The binder covers a surface of helices and adjoining loops on a STAS/SEC14 domain-containing protein from Bosea, where nonpolar side chains lie beside a group of arginines. It is a 94-residue minibinder that initially meets this surface with its N-terminal loop and first two helices.

Target sequence: MQVVDDRAWPLVRLTVPKVIADDEADAVIAALEAVIARGSRFALIFDGPERPEASPRFDRLYREWSRRRRGDLGRLVLGAVRIERDETRRRAMLGTMLDAALAAIMPYPFKVVGSEAEAQQMAEAWLEAGP

Starting binder: HGDVPLEPIGGMMPPDVLFDVIDEYANKMIAIRDEPSDHAKDEILLRAIKMIAEALKRQYVGDNEELKEQYRRVIKKLDPLIELKKRRREAEEQ

In silico complex, binder last:
């Protein structure tokens, strides 16, 4: 299973699998940690199912990792974009109130787009703007 | 459509961490509540953050008592802030 694709660094692609079993949990967290451990700023593209089935072990490890690395995520992530291909669900996210609310609470810019091409464009714009 | 799909909102953060960042934002707004601000803009933003908290509750909290308590805690902070910003906006519009 490959969740993290950083071959186009500093563009990092996360592909969330449909299922994350207990015996896969540590490897997935290690892959996420390896991205942060590079120590340089990057942009994220998220793809995958709306509600992945994750094990209790993954849920605990992910929560612990996210809490521990939240400060680093805020410093290193230039922006994150999620691909949501369903137009109705995406339009629910595109209300001006929700965009502003996400900008206020998230530790980095966070956007939802409808296609791979839009995600690529958004991520590239963050990389060009830099710090 | 009323429901917000929350998996995209989560990014690299699960529901309990999302409640934590909402709680931290509410604490910041409480701390600066007497400073000059655009009250109408603040009200709109707080209402949208409350919508996120409500969506988290509907979609991810379930029977988890710790998450239920996190939800209650953020709402206890957000509701008075929203009312405060509403009253201040209304006073400025007079």
């Amino acid at each position: 299973m490959q969740v993290v694709d950083d071959r186009a660094w500093p563009l990092v692609r996360l592909t969330v699998p449909k299922v994350i079993a207990d015996d896969e949990a540590d490897a997935v967290i290690a892959a996420l940690e390896a991205v942060i451990a590079r120590g340089s700023r990057f942009a994220l593209i998220f793809d995958g199912p709306e509600r992945p089935e994750a094990s209790p072990r993954f849920d605990r490890l992910y929560r612990e990792w996210s809490r521990r690395r939240r400060g680093d995520l805020g410093r290193l992530v230039l922006g994150a974009v999620r691909i949501e291909r369903d137009e109705t669900r995406r339009r629910a996210m595109l209300g001006t109130m929700l965009d502003a609310a996400l900008a206020a609470i998230m530790p980095y810019p966070f956007k939802v787009v409808g296609s791979e091409a839009e995600a690529q464009q958004m991520a590239e714009a963050w990389l060009e703007a830099g710090p | 459509h009323g429901d917000v799909p929350l998996e995209p909102i989560g990014g690299m953060m699960p529901p309990d961490v999302l409640f934590d960042v909402i709680d931290e934002y509410a604490n910041k707004m409480i701390a600066i509540r007497d400073e000059p601000s655009d009250h109408a803009k603040d009200e709109i933003l707080l209402r949208a953050i409350k919508m996120i908290a409500e969506a988290l509750k509907r979609q991810y909290v379930g029977d988890n008592e710790e998450l239920k308590e996190q939800y209650r805690r953020v709402i206890k902070k957000l509701d008075p802030l929203i009312e405060l910003k509403k009253r201040r906006r209304e006073a400025e519009e007079q």

Every structure and binding outcome here comes from prediction, and none has been measured. Each candidate makes one or two swaps in the binder and is compared with the baseline, the best design up to that point.

## Candidate 1: positions 9 and 49

With p.Ile9Met + p.Ile49Tyr, the design ranks lower, and the start remains the baseline. Originally, loop residue Ile9 rests on target Leu102, while Ile49 in helix 2 meets target Ala101 and Ile105. The candidate cannot be placed reliably, so its contacts offer no explanation.

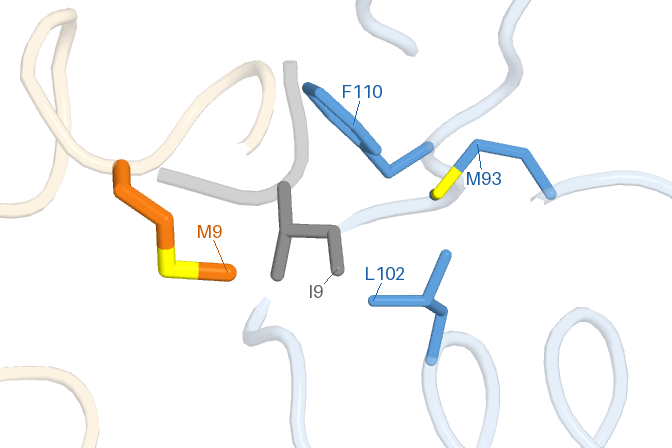
The p.Ile9Met swap overlaid on the earlier pose, with the old side chain gray, the new one orange, and target Met93, Leu102 and Phe110 blue. Dashes in these pictures mark polar contacts in a single prediction; only those that persist from model to model count as bonds in the text.

## Candidate 2: position 21

The swap p.Val21Leu is predicted to boost binding and enters the baseline. Both side chains reach from helix 1 to target Arg70 and Ile105. Since the partners are the same, the longer leucine may simply fill the space between them better.

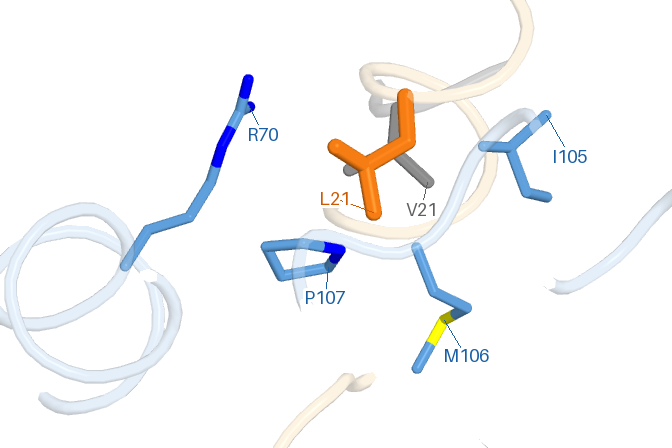
The p.Val21Leu swap beside target Arg70, Ile105, Met106 and Pro107.

## Candidate 3: position 9

The ranking hardly moves with p.Ile9Leu, which is not kept. In this baseline Ile9 lies against target Pro52, whereas leucine finds no consistent partner. Binder Glu7 picks up target Glu50, possibly offsetting the loss.

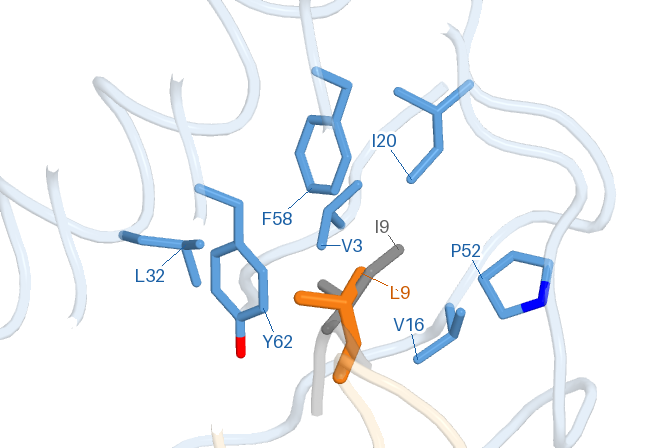
The p.Ile9Leu swap with target Val16, Pro52, Phe58 and Tyr62.

## Candidate 4: position 45

The modelled interaction gets weaker with p.Leu45Ala, so leucine stays. Leu45 in helix 2 covers target Ala100 and Ala101, but alanine only grazes the latter. Binder Met13 and Ile52 also lose target Met106 and Leu102, respectively, suggesting looser nonpolar packing in this background.

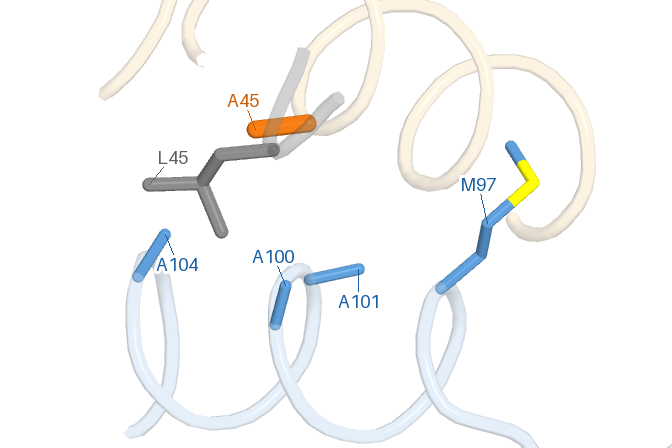
The p.Leu45Ala swap facing target Met97, Ala100, Ala101 and Ala104.

## Candidate 5: positions 9 and 22

The pair p.Ile9Asp + p.Ile22Glu is far inferior by the score and is dropped. The isoleucines touch target Pro52 and Ile105, respectively, and no dependable pose emerges once they are replaced. Stripping water from carboxylates at a nonpolar surface is costly, a plausible cause, though either swap could be responsible.

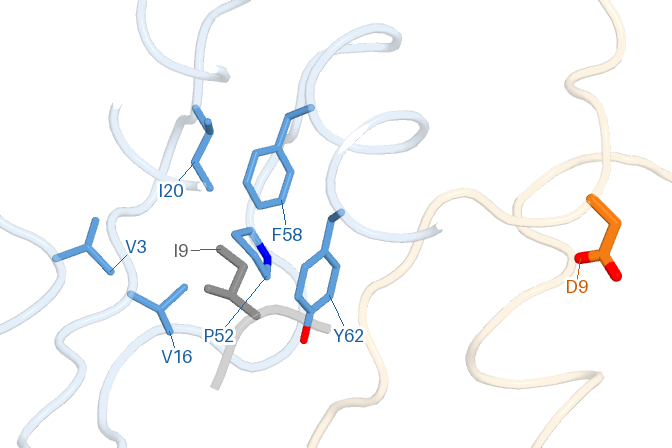
The p.Ile9Asp swap overlaid on the earlier pose, near target Ile20, Pro52 and Phe58.

## Candidate 6: position 18

With p.Leu18Met, the modelled interface improves, giving a new baseline. Leu18 in helix 1 only brushes target Met106, while methionine settles against it, perhaps because an unbranched, flexible chain reaches farther. Binder Met13 also gains target Leu73.

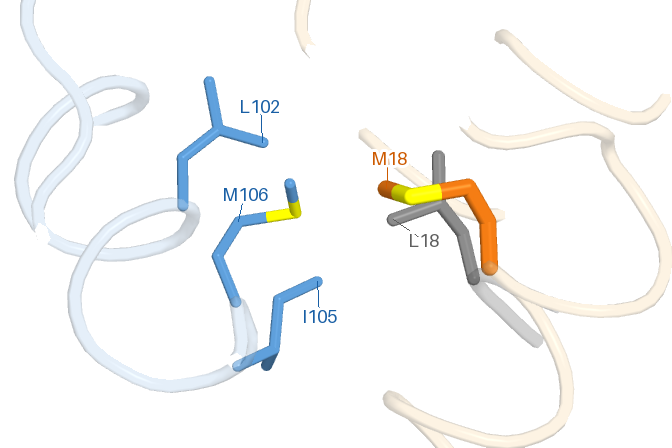
The p.Leu18Met swap beside target Leu102, Ile105 and Met106.

## Candidate 7: position 11

The swap p.Gly11Trp is predicted to diminish binding and is set aside. The loop glycine makes only glancing contacts, whereas tryptophan presses on target Val16, Ile20, Phe46, Pro52 and Phe58 and forms a backbone hydrogen bond to target Tyr62. These added contacts do not explain the decline; the loop may need glycine's conformational freedom.

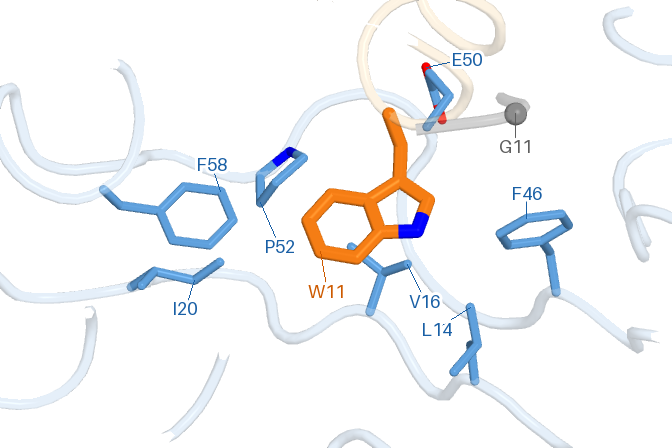
The p.Gly11Trp swap among target Val16, Ile20, Phe46 and Phe58, with the old binder overlaid on the new pose.

## Candidate 8: positions 10 and 16

Together, p.Gly10Trp + p.Asp16Ala rank higher, and both are carried forward. Gly10 skims target Phe46 and Arg82, while Trp10 lies against target Arg51. In helix 1, Ala16 still touches target Arg63 but gives up aspartate's salt bridges to it and to target Arg67.

The binder also shifts, bringing its Pro5, Pro8 and Ile9 onto target Ala92, Arg89 and Met93, respectively. This reseated loop may outweigh the lost charge pairs, but neither swap can be credited alone.

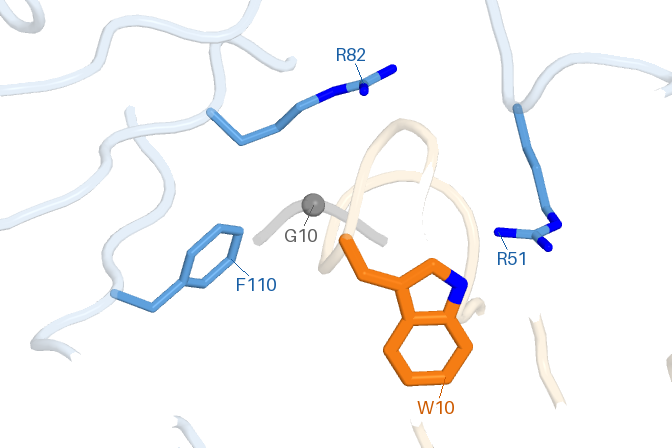
The p.Gly10Trp swap with target Arg51, Arg82 and Phe110.

## Candidate 9: position 8

The modelled interface deteriorates with p.Pro8Tyr, so proline remains. Pro8 sits against target Glu84, Arg89 and Met93; tyrosine keeps Met93 but turns to target Glu50 and Arg82. Binder Pro5, Ile9 and Met12 also lose contacts, hinting that the bulky ring displaces the loop.

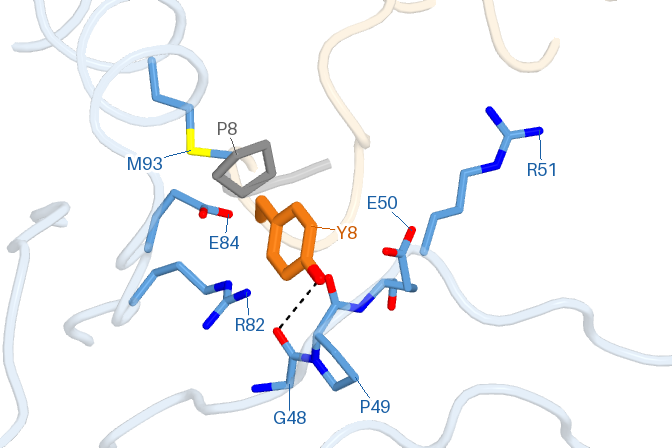
The p.Pro8Tyr swap near target Glu50, Arg82, Glu84 and Met93.

## Candidate 10: position 66

Predicted binding is about the same with p.Glu66Val, and the baseline stands. Glu66 in helix 3 forms a salt bridge with target Arg63, which valine scarcely reaches. That bridge appears dispensable, as charge pairs exposed to water often are.

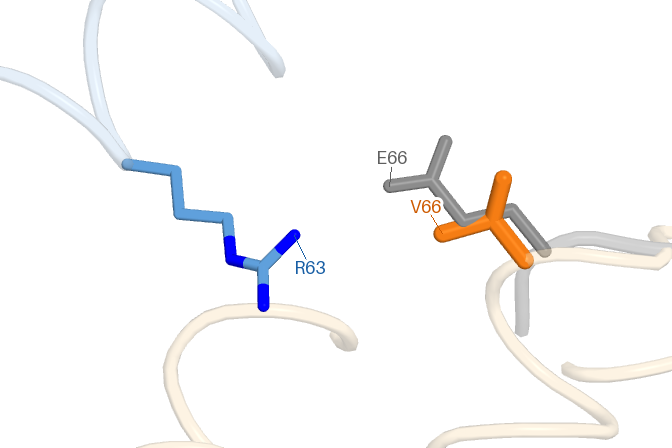
The p.Glu66Val swap beside target Arg63.

## Candidate 11: position 70

The swap p.Gln70Gly ranks roughly level with the baseline and is not adopted. Binder Gln70, also in helix 3, only grazes target Arg63, and glycine has no lasting contact, so there seems little to lose.

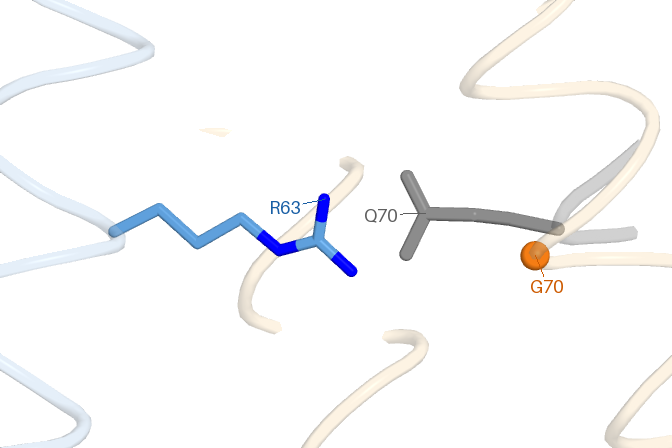
The p.Gln70Gly swap near target Arg63.

## Candidate 12: position 12

The modelled interaction holds steady with p.Met12Phe, and methionine is retained. Met12 reaches from the loop into a nonpolar pocket of target Val3, Val16, Pro17, Leu32, Pro52 and Phe58. Phenylalanine trades Leu32 and Pro52 for target Leu14, Ile20, Val28 and Tyr62. The pocket apparently accepts either large hydrophobic side chain.

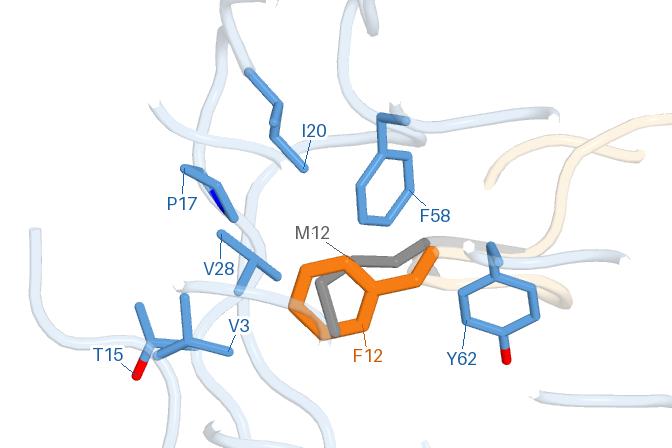
The p.Met12Phe swap among target Val3, Pro17, Ile20, Val28, Phe58 and Tyr62.

## Candidate 13: positions 16 and 49

With p.Ala16Ile + p.Ile49Trp, the design ranks far lower and is discarded. Position 16 stays against target Arg63. Trp49 keeps isoleucine's partners, target Ala101 and Ile105, adding target Leu102 and a hydrogen bond to the Ala101 backbone. Meanwhile, binder Met12 loses part of its pocket, including target Val3 and Pro17. Extra bulk at either swapped site may disturb the fit.

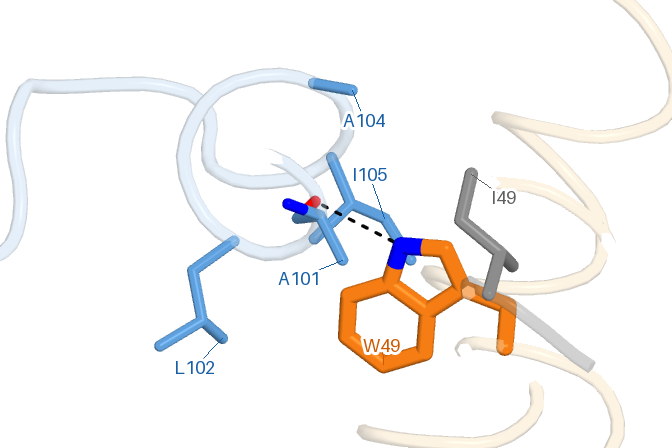
The p.Ile49Trp swap facing target Ala101, Leu102, Ala104 and Ile105.

## Candidate 14: position 13

The swap p.Met13Gln weakens the modelled interaction and is not kept. Loop residue Met13 touches target Tyr62 and Met106, but glutamine holds only Met106. The pose shifts, and binder Pro5, Pro8 and Ile9 shed contacts. A polar amide probably suits this hydrophobic spot less well than methionine's thioether.

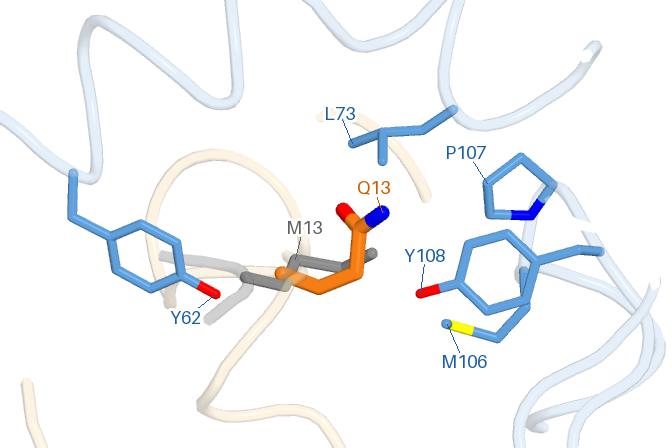
The p.Met13Gln swap near target Tyr62, Met106 and Pro107, with the old binder overlaid on the new pose.

## Candidate 15: positions 8 and 25

The combination p.Pro8Tyr + p.Tyr25Phe is inferior by the score, leaving the baseline intact. Tyr8 loses proline's contact with target Glu84, and the binder moves, taking its Ile9 off target Met93 and Leu102. In helix 1, Phe25 meets target Ala104 and Ile105 just as tyrosine does. Tyr8 is the likelier cause, since it also ranks lower alone.

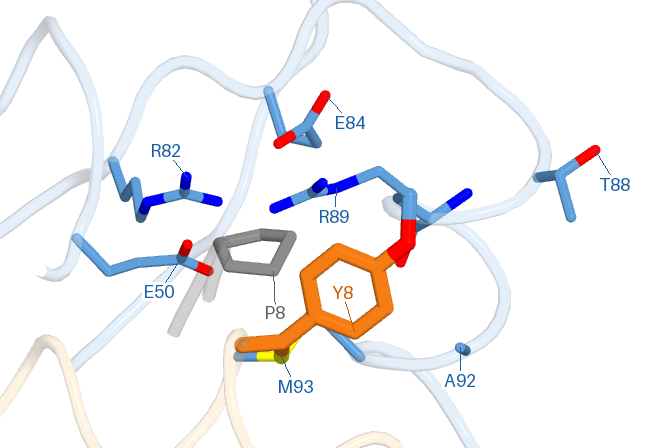
The p.Pro8Tyr swap with target Glu84, Arg89, Ala92 and Met93.

## Candidate 16: positions 8 and 9

Little changes in the ranking with p.Pro8Ala + p.Ile9Leu, and neither is adopted. Ala8 keeps target Met93, loses target Glu84 and Arg89, and makes a backbone hydrogen bond to target Arg82. Leu9 keeps target Met93 and Leu102 but not Phe110. Compact size may therefore matter more at position 8 than proline's rigidity.

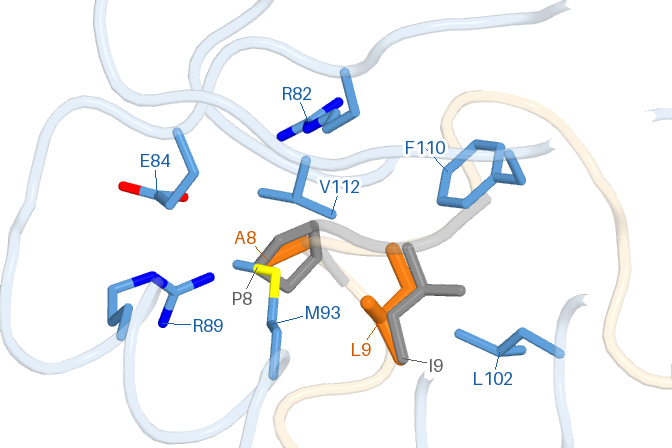
The p.Pro8Ala + p.Ile9Leu swaps near target Arg82, Met93, Leu102 and Phe110.

## Candidate 17: positions 45 and 48

The modelled interaction gets stronger with p.Leu45Ala + p.Ala48Gly, and both join the baseline. Leu45 spans target Ala100, Ala101 and Ala104, while alanine keeps only Ala100. Gly48 largely lets go of target Met97, which binder Arg47 and Met51 now touch.

Because p.Leu45Ala alone ranks lower on an earlier baseline, its effect seems to depend on context. Shrinking both residues may let helix 2 settle differently against the target.

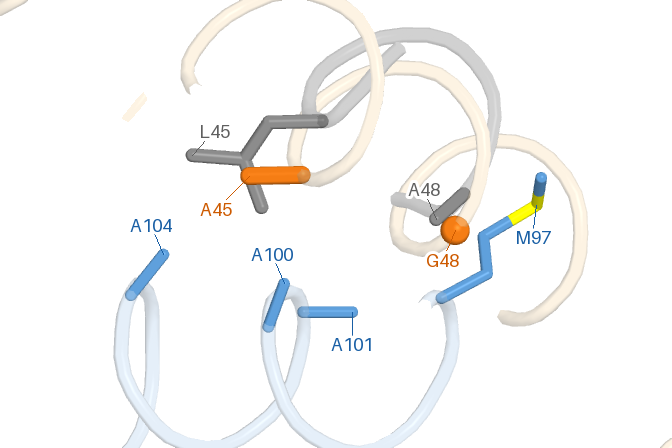
The p.Leu45Ala + p.Ala48Gly swaps facing target Met97, Ala100, Ala101 and Ala104.

## Candidate 18: positions 7 and 48

The pair p.Glu7Lys + p.Gly48Leu is expected to diminish binding and is dropped. Lys7 forfeits glutamate's salt bridge with target Arg89 and lies by target Glu50 and Arg51. Leu48 engages target Met97 and Ala101 more fully than glycine, but binder Ala45 and Arg47 lose their contacts. Charge reversal in the loop, a wedge under helix 2, or both could be at work.

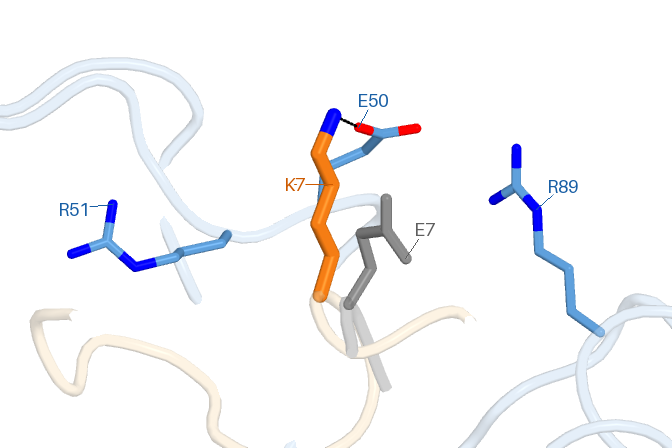
The p.Glu7Lys swap beside target Glu50, Arg51 and Arg89.

## Candidate 19: position 9

On this baseline, p.Ile9Leu again ranks about the same, so isoleucine stays. Both isomers rest on target Met93 and Leu102, suggesting that the position of the branch matters little.

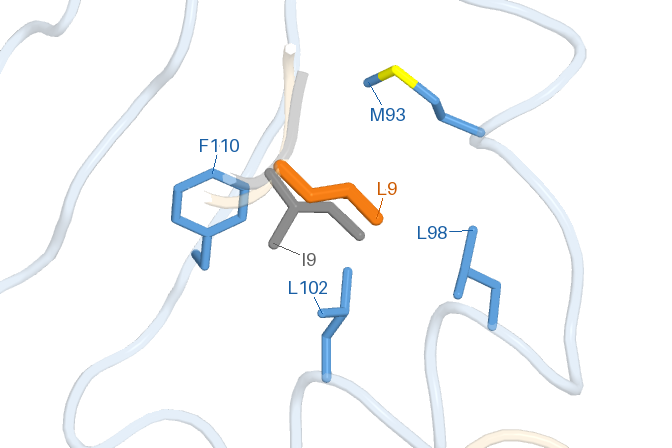
The p.Ile9Leu swap with target Met93, Leu98, Leu102 and Phe110.

## The best design and what the target favors

Candidate 17 is the best overall, ranking far above the start with a confidently predicted interface. It carries p.Gly10Trp + p.Asp16Ala + p.Leu18Met + p.Val21Leu + p.Leu45Ala + p.Ala48Gly.

Final binder: HGDVPLEPIWGMMPPAVMFDLIDEYANKMIAIRDEPSDHAKDEIALRGIKMIAEALKRQYVGDNEELKEQYRRVIKKLDPLIELKKRRREAEEQ

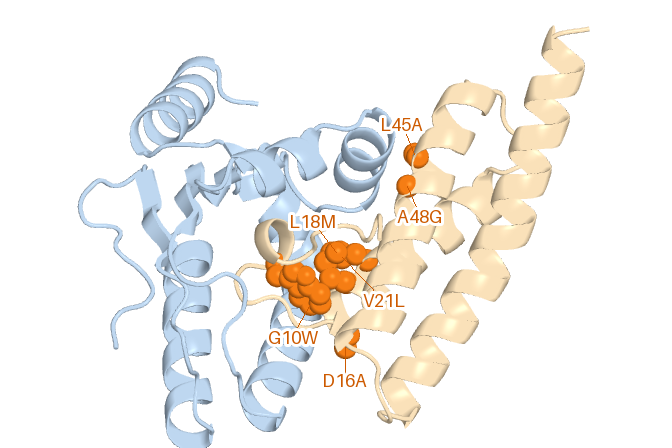
The whole final complex, with the target pale blue, the binder pale orange and side chains that differ from the start as orange spheres.

In the binder's loop, the predictions favor a compact residue at position 8, isoleucine or leucine at 9, glycine at 11, methionine or phenylalanine in the pocket at 12, and methionine at 13. Trp10 and Ala16 are favored as a pair, and Met18 on its own, although neither Trp10 nor Met18 keeps a steady contact in the final model.

Along helix 1, the preferred design places Leu21 and Tyr25 against the target's nonpolar residues, while Asp20 and Glu24 pair with its arginines. In helix 2, it combines small residues at 45 and 48 with Ile49 against target Ala101 and Ile105.

The predictions argue against tyrosine at 8, tryptophan at 11 and glutamine at 13. On the evidence of paired swaps only, they also disfavor acids at 9 and 22, aromatics at 49, and lysine at 7 with leucine at 48. This target appears to favor side chains that let the loop and helices fit together over those that merely add local contacts.